# Designing a nanobody against a bacterial DUF3126 protein

The target is a bacterial DUF3126 domain-containing protein.

Target sequence: MNPYEIKKLNVYFKRMFGSGIDIKPRVNQTDSVEVFINSEFIGLIYKDDEDGEISYNFSMSILNDDL

Starting nanobody, numbered sequentially along the chain: QVQLVESGGGLVQAGGSLRLSCGASGTTLPPYFMGWYRQASGKQRELVASINIYGSTYYADSVKGRFTISRDNAKNTVYLQMNSLKPEDTAVYYCKATLVEDKQVYAYWGQGTQVTVSS

Predicted structure:
């Protein structure tokens, strides 16, 4: 993902989830980025363009013990 | 069947040191993030320190300069060196690991290890 995509994702996620969101590039991984809330890593966003359209999938594991 | 096993907790005098270990078994993949959390009685679990697969670290302000996180990817193990311990560090310490496989994120908690710091 390029810097403009990361900037747009940051704006979107902050609008959806609040100002504590921070989205950071991954080392040597161009198709995904790291998502943090208040300095805690919560998951990854993967870029998907397999169907001729670009989308972004956020993957986060939520454990029953955390509910 | 990924399992996390913490060890190294115990009773220690204030000003003392402990080293916690957390080993991940049931996977050949090095975890993407490993972290230590703690929960004191009656309080919410809080992030203490974390380290990613590339060695980048985070520390909570309450432990900066006293605690050091490190990892051994060959052993899928993370360590927390705790120096200059204070009674307020008394808590159950939990290891958390996050694995990435097939563009999906998987997280696991350990069972916890008790750290008690006496004054």
């Amino acid at each position: 993902m390029n810097p403009y995509e990361i900037k747009k994702l940051n704006v979107y996620f902050k609008r959806m989830f609040g100002s504590g969101i921070d989205i950071k590039p991954r080392v040597n991984q161009t198709d995904s980025v790291e998502v943090f809330i208040n300095s805690e890593f919560i998951g990854l966003i993967y870029k998907d363009d397999e169907d001729g359209e670009i989308s972004y999938n956020f993957s986060m594991s939520i454990l029953n013990d955390d509910l | 069947q990924v399992q996390l096993v913490e060890s190294g907790g115990g009773l220690v005098q204030a000003g003392g040191s402990l080293r916690l270990s957390c080993g991940a078994s049931g996977t050949t993949l090095p975890p993407y993030f490993m972290g230590w959390y703690r929960q004191a009685s009656g309080k919410q679990r809080e992030l203490v320190a974390s380290i990613n697969i590339y060695g980048s670290t985070y520390y909570a302000d309450s432990v900066k300069g006293r605690f050091t996180i490190s990892r051994d990817n060959a052993k899928n193990t993370v360590y927390l060196q705790m120096n200059s311990l204070k009674p307020e560090d008394t808590a159950v310490y939990y290891c958390k690991a996050t694995l990435v496989e097939d563009k999906q994120v998987y997280a696991y908690w350990g069972q916890g290890t008790q750290v008690t710091v006496s004054s």

All structures and binding effects here are computed predictions, and none has been measured.

## 1. Positions 32, 103 and 107

The first candidate changes the nanobody's tyrosine 32 to leucine, lysine 103 to arginine and alanine 107 to glycine. In CDR1, Tyr32 hydrogen-bonds to target Arg26 and Glu34 and lies against Phe41 and Leu44. In CDR3, Lys103 rests on target Tyr46, while Ala107 touches target Leu63 and bonds through its backbone to Ser61.

Predicted binding is reduced, so the starting design remains the current lead. No reliable pose emerges. Leucine cannot make tyrosine's side-chain hydrogen bonds, a plausible cost, though any of the mutations could contribute.

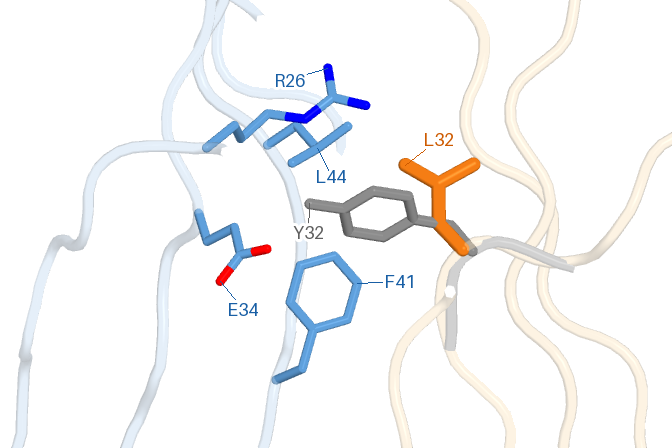
Tyrosine 32 to leucine near target Arg26, Glu34 and Phe41, with the old side chain gray, the new one orange and target residues blue. Dashes in these pictures mark polar contacts in a single prediction; some don't hold up in repeat predictions, and the text doesn't count them.

## 2. Positions 54, 100 and 108

Next come tyrosine 54 to phenylalanine, valine 100 to tyrosine and tyrosine 108 to serine. Tyr54, in CDR2, contacts target Val27. In CDR3, Val100 meets target Leu44 and Tyr108 grazes target Leu63.

The candidate ranks lower, and its placement is uncertain. A large ring may fit poorly where the compact valine sat.

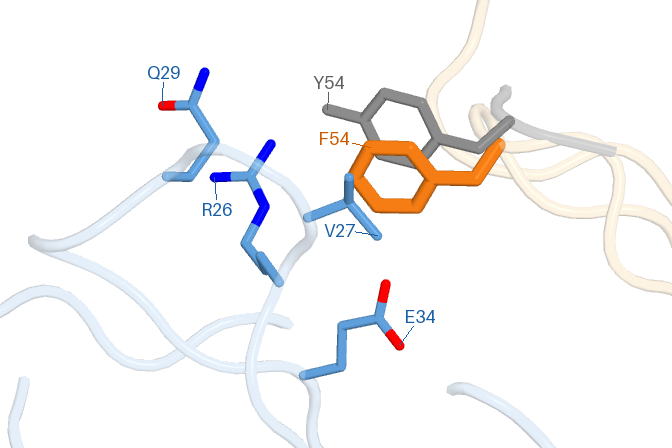
Tyrosine 54 to phenylalanine near target Arg26, Val27 and Glu34.

## 3. Positions 105 and 107

This candidate pairs valine 105 to alanine with alanine 107 to arginine. Val105, in CDR3, lies against target Leu44 and Ser59, with a backbone hydrogen bond to the latter. Ala107 adjoins target Ser61 and Leu63.

Predicted affinity falls, and the model cannot settle on a pose. Trimming the valine may sacrifice hydrophobic contact, while arginine brings charge toward a leucine.

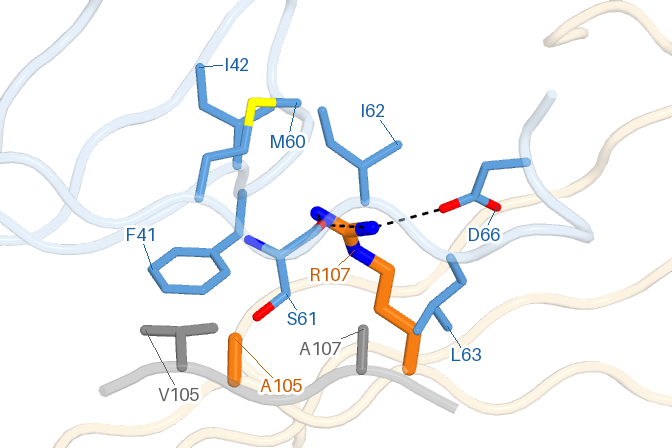
Alanine 107 to arginine and valine 105 to alanine near target Phe41, Ser61 and Leu63.

## 4. Positions 96 and 105

Here the mutations are lysine 96 to asparagine and valine 105 to leucine. Lys96, at the base of CDR3, only brushes target Glu40 and Asp66, and Val105 sits on target Leu44 and Ser59.

The pair is predicted to impair binding and yields no dependable complex. Removing a positive charge near acidic residues could matter even without close contact.

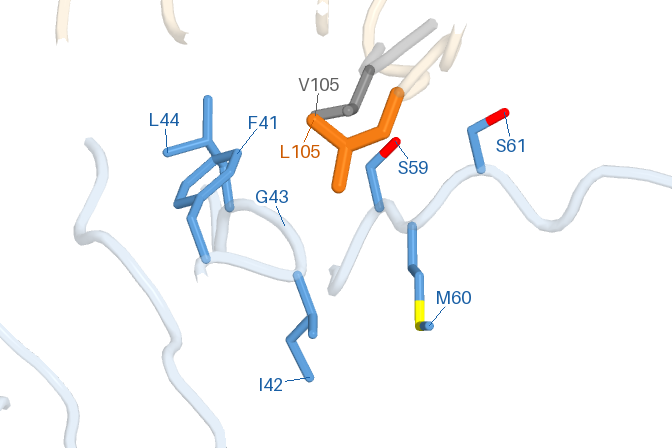
Valine 105 to leucine near target Phe41, Leu44 and Ser59.

## 5. Positions 54, 105 and 106

Tyrosine 54 to valine accompanies valine 105 to lysine and tyrosine 106 to tryptophan. The original residues contact, respectively, target Val27, Leu44 with Ser59, and, faintly, Ser61.

Predicted binding is reduced, with no trustworthy pose to inspect. Lysine's charge may be a poor match for target Leu44.

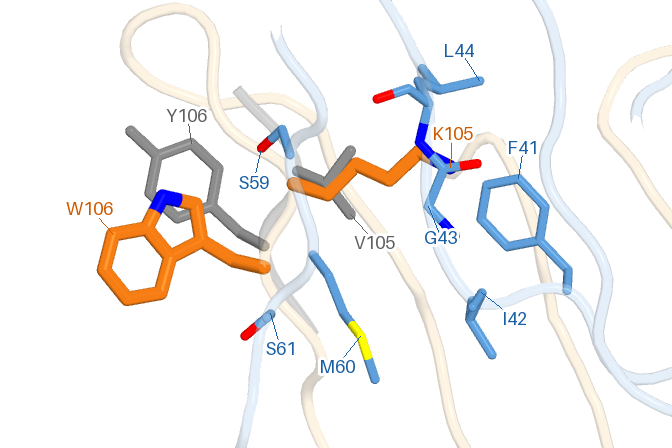
Valine 105 to lysine and tyrosine 106 to tryptophan near target Leu44, Ser59 and Ser61.

## 6. Positions 52, 103 and 107

This candidate carries asparagine 52 to methionine, lysine 103 to proline and alanine 107 to tyrosine. Asn52, in CDR2, hardly reaches target Glu34. Lys103 lies on target Tyr46, and Ala107 meets target Ser61 and Leu63.

Predicted affinity rises, and all three mutations enter the current lead. The pose shifts. Met52 settles against target Phe36 and Phe41, and Pro103 keeps the contact with target Tyr46. Tyr107 lies on target Met60 and Ser61 and hydrogen-bonds to the Ile42 backbone.

The nanobody's Asp102 also gains a salt bridge to target Arg26 and a hydrogen bond to Tyr46, while its Val105 leaves target Ser59. Flexible, nonpolar methionine suits aromatic rings, and proline may stiffen the loop, but the credit cannot be divided.

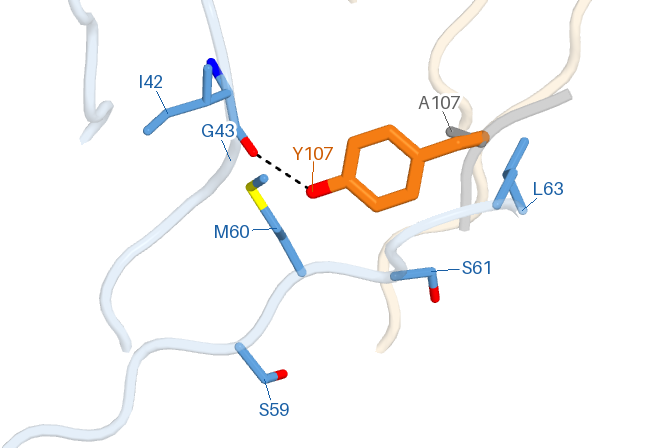
Alanine 107 to tyrosine near target Ile42, Met60 and Ser61.

## 7. Positions 32 and 58

The mutations are tyrosine 32 to histidine and tyrosine 58 to leucine. Tyr32 bonds to target Arg26 and Glu34 and touches Phe41, while Tyr58, in CDR2, leans on target Ser39.

Predicted affinity falls sharply, and the binding position becomes unclear. Histidine can form hydrogen bonds, but may be too short to reproduce tyrosine's.

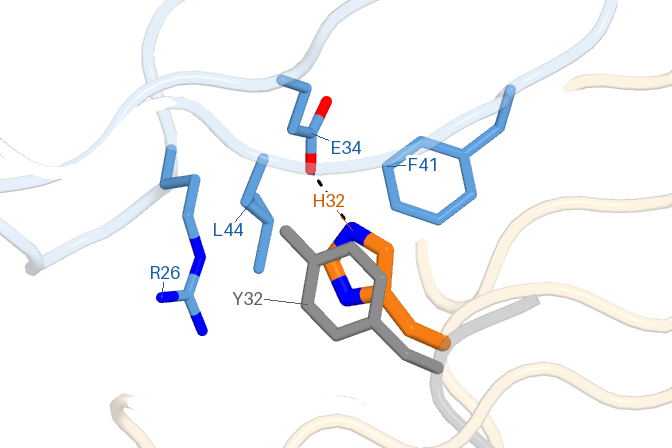
Tyrosine 32 to histidine near target Arg26, Glu34 and Phe41.

## 8. Positions 52 and 103

Methionine 52 to tyrosine is combined with proline 103 to valine. Met52 contacts target Phe36 and Phe41, and Pro103 contacts target Tyr46.

This candidate ranks far lower and has no convincing pose. A rigid ring may not fit where methionine bends, and valine removes proline's backbone constraint.

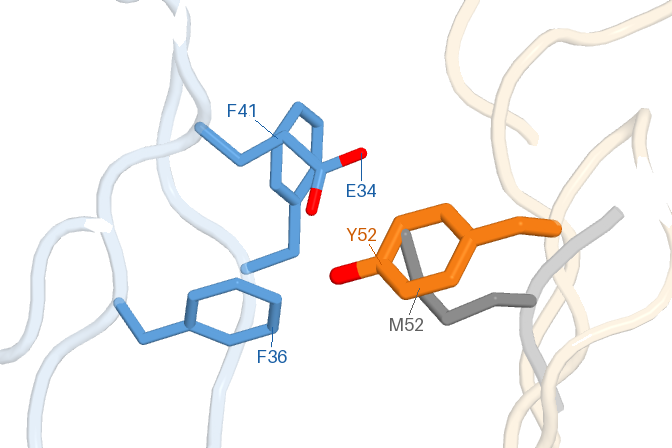
Methionine 52 to tyrosine near target Glu34, Phe36 and Phe41.

## 9. Positions 54 and 105

Now tyrosine 54 to phenylalanine joins valine 105 to leucine. In the current lead, these residues touch target Val27 and Leu44, respectively.

Predicted binding is reduced. Phe54 still meets target Val27, while Leu105 spreads over target Phe41, Gly43, Leu44 and Ser59 and bonds through its backbone to Ser61. The nanobody's Tyr107 trades target Met60 for Leu63. These contacts do not explain the decline, and show that touching more of the target need not help.

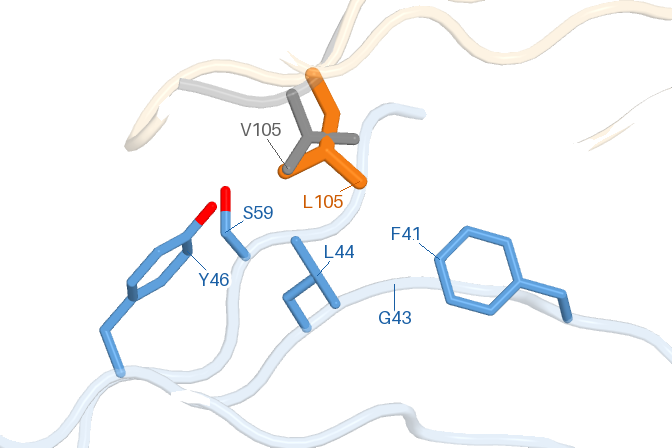
Valine 105 to leucine near target Phe41, Gly43, Leu44 and Ser59.

## 10. Positions 32 and 54

This candidate changes tyrosine 32 to leucine and tyrosine 54 to leucine. Tyr32 engages target Arg26, Glu34 and Phe41, and Tyr54 rests on target Val27.

Predicted binding is greatly reduced, leaving no reliable pose. Both sites lose a ring and a hydroxyl, and the hydrogen bonds of Tyr32 are a likely casualty.

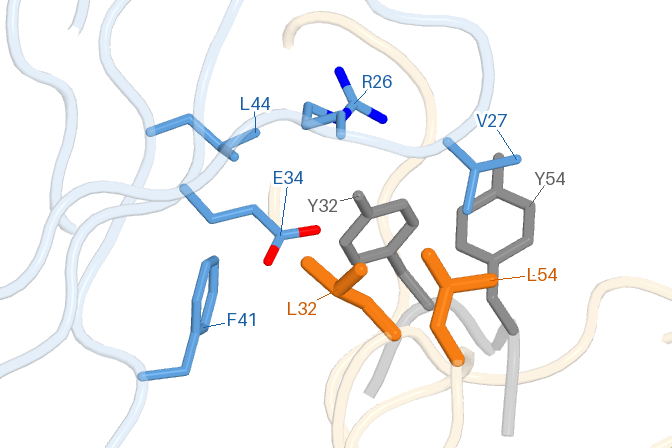
Tyrosine 32 to leucine and tyrosine 54 to leucine near target Arg26, Val27 and Glu34.

## 11. Positions 58 and 103

Tyrosine 58 to asparagine comes with proline 103 to lysine, which restores the starting residue. Tyr58 lies on target Ser39, and Pro103 on target Tyr46.

Predicted binding is essentially unchanged, and the current lead stays. Asn58 only skims target Ser39, while Lys103 still meets target Tyr46. The nanobody's Asp102 loses its bonds to target Arg26 and Tyr46. Its Val105 gains a backbone bond to target Ser61, and its Tyr107 switches from the target's Ile42 backbone to that of Leu63. Gains may offset losses, and neither Tyr58 nor Pro103 appears essential.

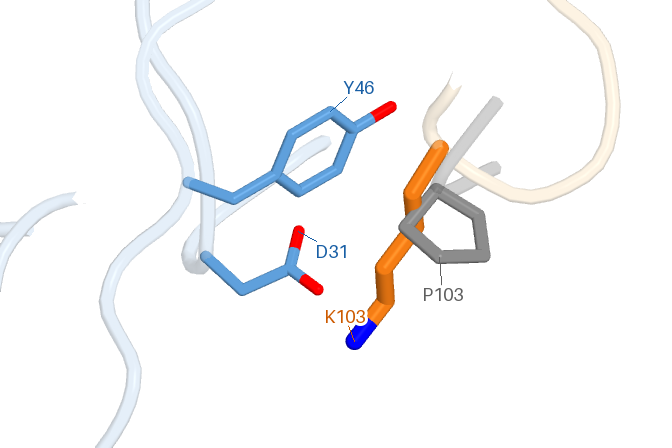
Proline 103 to lysine near target Asp31 and Tyr46.

## 12. Positions 54, 102 and 104

The mutations are tyrosine 54 to phenylalanine, aspartate 102 to glycine and glutamine 104 to methionine. Tyr54 touches target Val27. In CDR3, Asp102 bonds to target Arg26 and Tyr46, and Gln104 grazes that same tyrosine.

Predicted affinity falls steeply, and no pose is dependable. Glycine removes the acid and may loosen the loop. Since candidate 11 loses the same bonds without penalty, their loss is probably not the whole explanation.

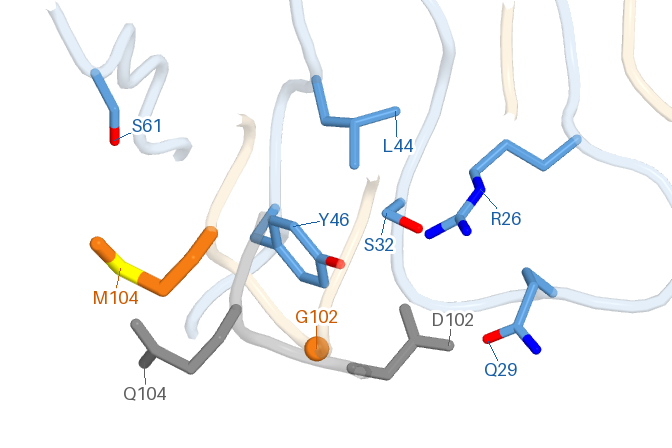
Aspartate 102 to glycine and glutamine 104 to methionine near target Arg26 and Tyr46.

## 13. Positions 98, 102 and 107

Within CDR3, this candidate changes threonine 98 to tyrosine, aspartate 102 to leucine and tyrosine 107 to histidine. Thr98 contacts target Phe41, and Asp102 bonds to target Arg26 and Tyr46. Tyr107 reaches the target's Ile42 backbone, Met60 and Ser61.

The combination ranks lower, with its placement unresolved. Leucine cannot pair with arginine's charge and histidine has less reach than tyrosine, but no single cause is isolated.

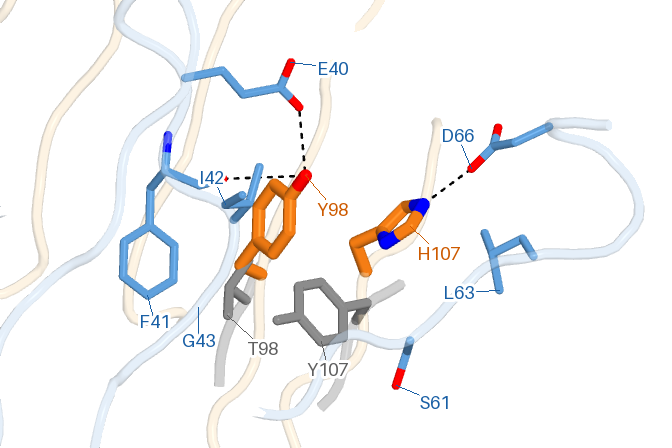
Tyrosine 107 to histidine and threonine 98 to tyrosine near target Phe41, Ile42 and Ser61.

## 14. Positions 33 and 98

Here phenylalanine 33 to tyrosine, in CDR1, accompanies threonine 98 to tyrosine. Both original residues lie against target Phe41.

The pair is predicted to improve binding and joins the current lead. Both tyrosines retain the Phe41 contact, and Tyr98 also hydrogen-bonds to that residue's backbone and reaches target Ile42. The nanobody's Val105 gains a backbone bond to target Ser61, while its Tyr107 moves from target Ile42 and Met60 toward Ile62 and Leu63.

Fuller coverage around Phe41 may explain the gain. Tyr98 also appears in candidate 13, so its effect evidently depends on, or is outweighed by, accompanying mutations.

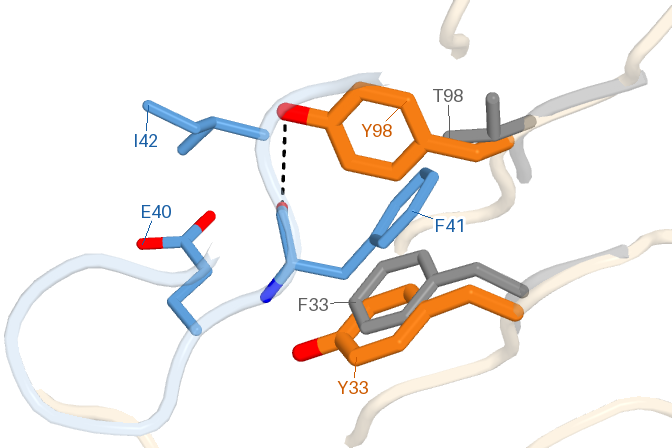
Threonine 98 to tyrosine and phenylalanine 33 to tyrosine near target Glu40, Phe41 and Ile42.

## 15. Positions 32 and 54

This candidate combines tyrosine 32 to phenylalanine with tyrosine 54 to leucine. Tyr32 hydrogen-bonds to target Arg26 and Glu34 beside Phe41, and Tyr54 touches target Val27.

It ranks far below the current lead. Phe32 keeps those neighbors and adds target Leu44, but makes no hydrogen bonds. Leu54 still contacts target Val27. With the packing largely preserved, the missing hydroxyl at position 32 is a strong suspect, although position 54 may share the responsibility.

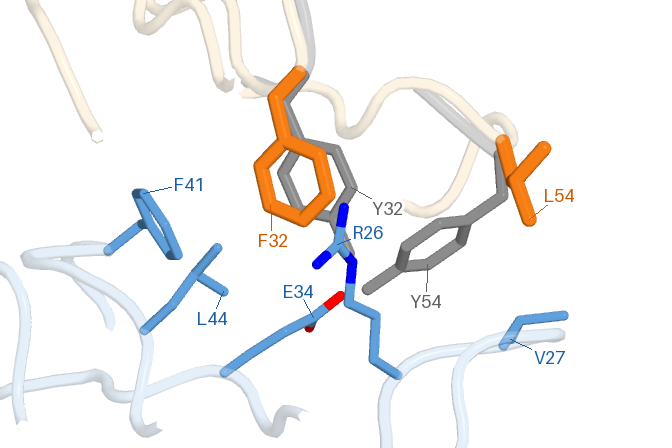
Tyrosine 32 to phenylalanine and tyrosine 54 to leucine near target Arg26, Val27 and Glu34.

## 16. Positions 52 and 58

Methionine 52 to asparagine, a reversion, is paired with tyrosine 58 to threonine. Met52 lies on target Phe36 and Phe41, and Tyr58 on target Ser39.

Predicted affinity falls. Thr58 keeps its contact, but Asn52 leaves the aromatic rings and only brushes target Glu34. The nanobody's Tyr33 picks up target Glu34 and Phe36, while its Tyr98 loses target Ile42. Because position 58 tolerates a smaller residue in candidate 11, losing methionine's hydrophobic contact is the likelier cost.

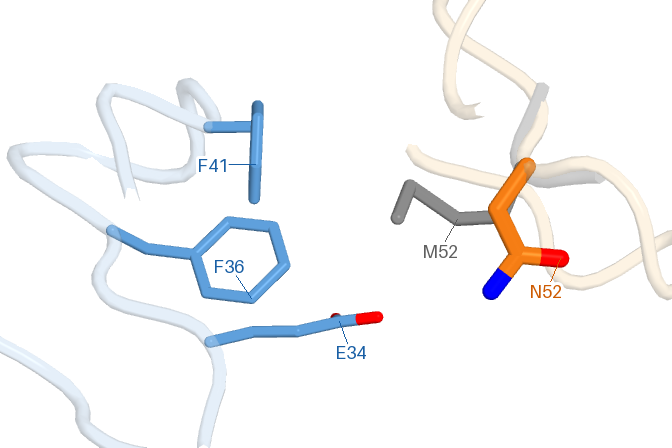
Methionine 52 to asparagine near target Glu34, Phe36 and Phe41.

## 17. Positions 98 and 102

The mutations are tyrosine 98 to isoleucine and aspartate 102 to glutamate. Tyr98 contacts target Phe41 and Ile42 and bonds to the Phe41 backbone. Asp102 engages target Arg26 and Tyr46.

Predicted binding is improved, making this the current lead. Ile98 stays on target Phe41 without the hydrogen bond, and Glu102 preserves aspartate's interactions. The nanobody's Val105 now bonds backbone to backbone with target Ser61, and its Tyr107 regains the target's Ile42 backbone. Its Tyr54 leaves target Val27. A smaller hydrophobic residue and a longer acid may together let CDR3 seat more comfortably.

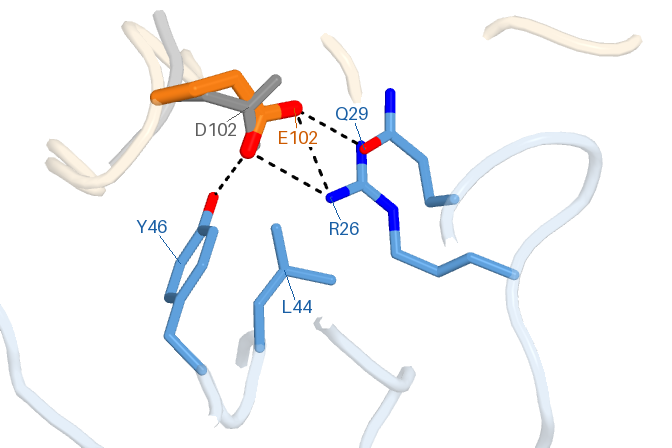
Aspartate 102 to glutamate near target Arg26 and Tyr46.

## 18. Positions 33, 100 and 107

This candidate changes tyrosine 33 to histidine, valine 100 to isoleucine and tyrosine 107 to tryptophan. Tyr33 touches target Phe41, and Val100 touches target Leu44. Tyr107 lies on target Ile42 and Met60 and bonds to the backbones of Ile42 and Ser61.

Predicted binding is greatly reduced. Yet each replacement keeps its predecessor's contacts. The nanobody's Ile98 gains contact with target Ile42 and its Tyr32 stops packing against target Arg26, changes that hardly explain so large a drop.

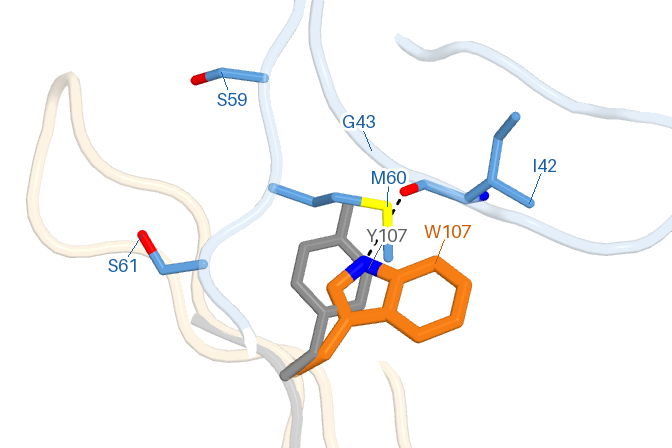
Tyrosine 107 to tryptophan near target Ile42, Met60 and Ser61.

## What this target wants from a binder

Candidate 17 is the best design, ranking far above the start with a confidently predicted interface. It differs by Tyr33, Met52, Ile98, Glu102, Pro103 and Tyr107.

Final sequence: QVQLVESGGGLVQAGGSLRLSCGASGTTLPPYYMGWYRQASGKQRELVASIMIYGSTYYADSVKGRFTISRDNAKNTVYLQMNSLKPEDTAVYYCKAILVEEPQVYYYWGQGTQVTVSS

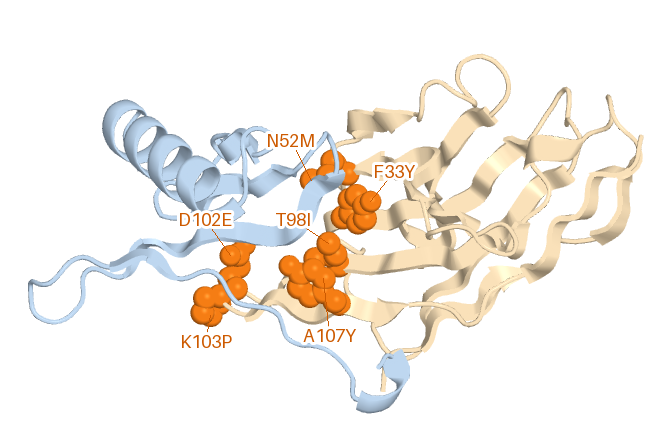
The whole final complex, with the target pale blue, the nanobody pale orange and side chains that differ from the start as orange spheres.

The predictions favor surrounding target Phe41 with aromatic and hydrophobic side chains: the nanobody's Tyr32, Tyr33, Met52 and Ile98. Beside them, they favor compact valines at positions 100 and 105 against target Leu44. Tyrosine suits position 107, where it bonds to the target's Ile42 backbone, while the main chain of both 105 and 107 pairs with target Ser61.

The target's charged residues call for polar partners. In the final model, the nanobody's Tyr32 bonds to target Arg26 and Glu34, Tyr54 to target Glu34, and Glu102 to target Arg26 and Tyr46. Its Lys96 and framework Tyr37 engage target Glu40. Positions 58 and 103 appear more forgiving.

The predictions argue against replacing Tyr32 or Tyr54, removing the acid at 102, resizing the valines, or putting asparagine or tyrosine at 52. Since every candidate changes several residues, these preferences are inferences from combinations.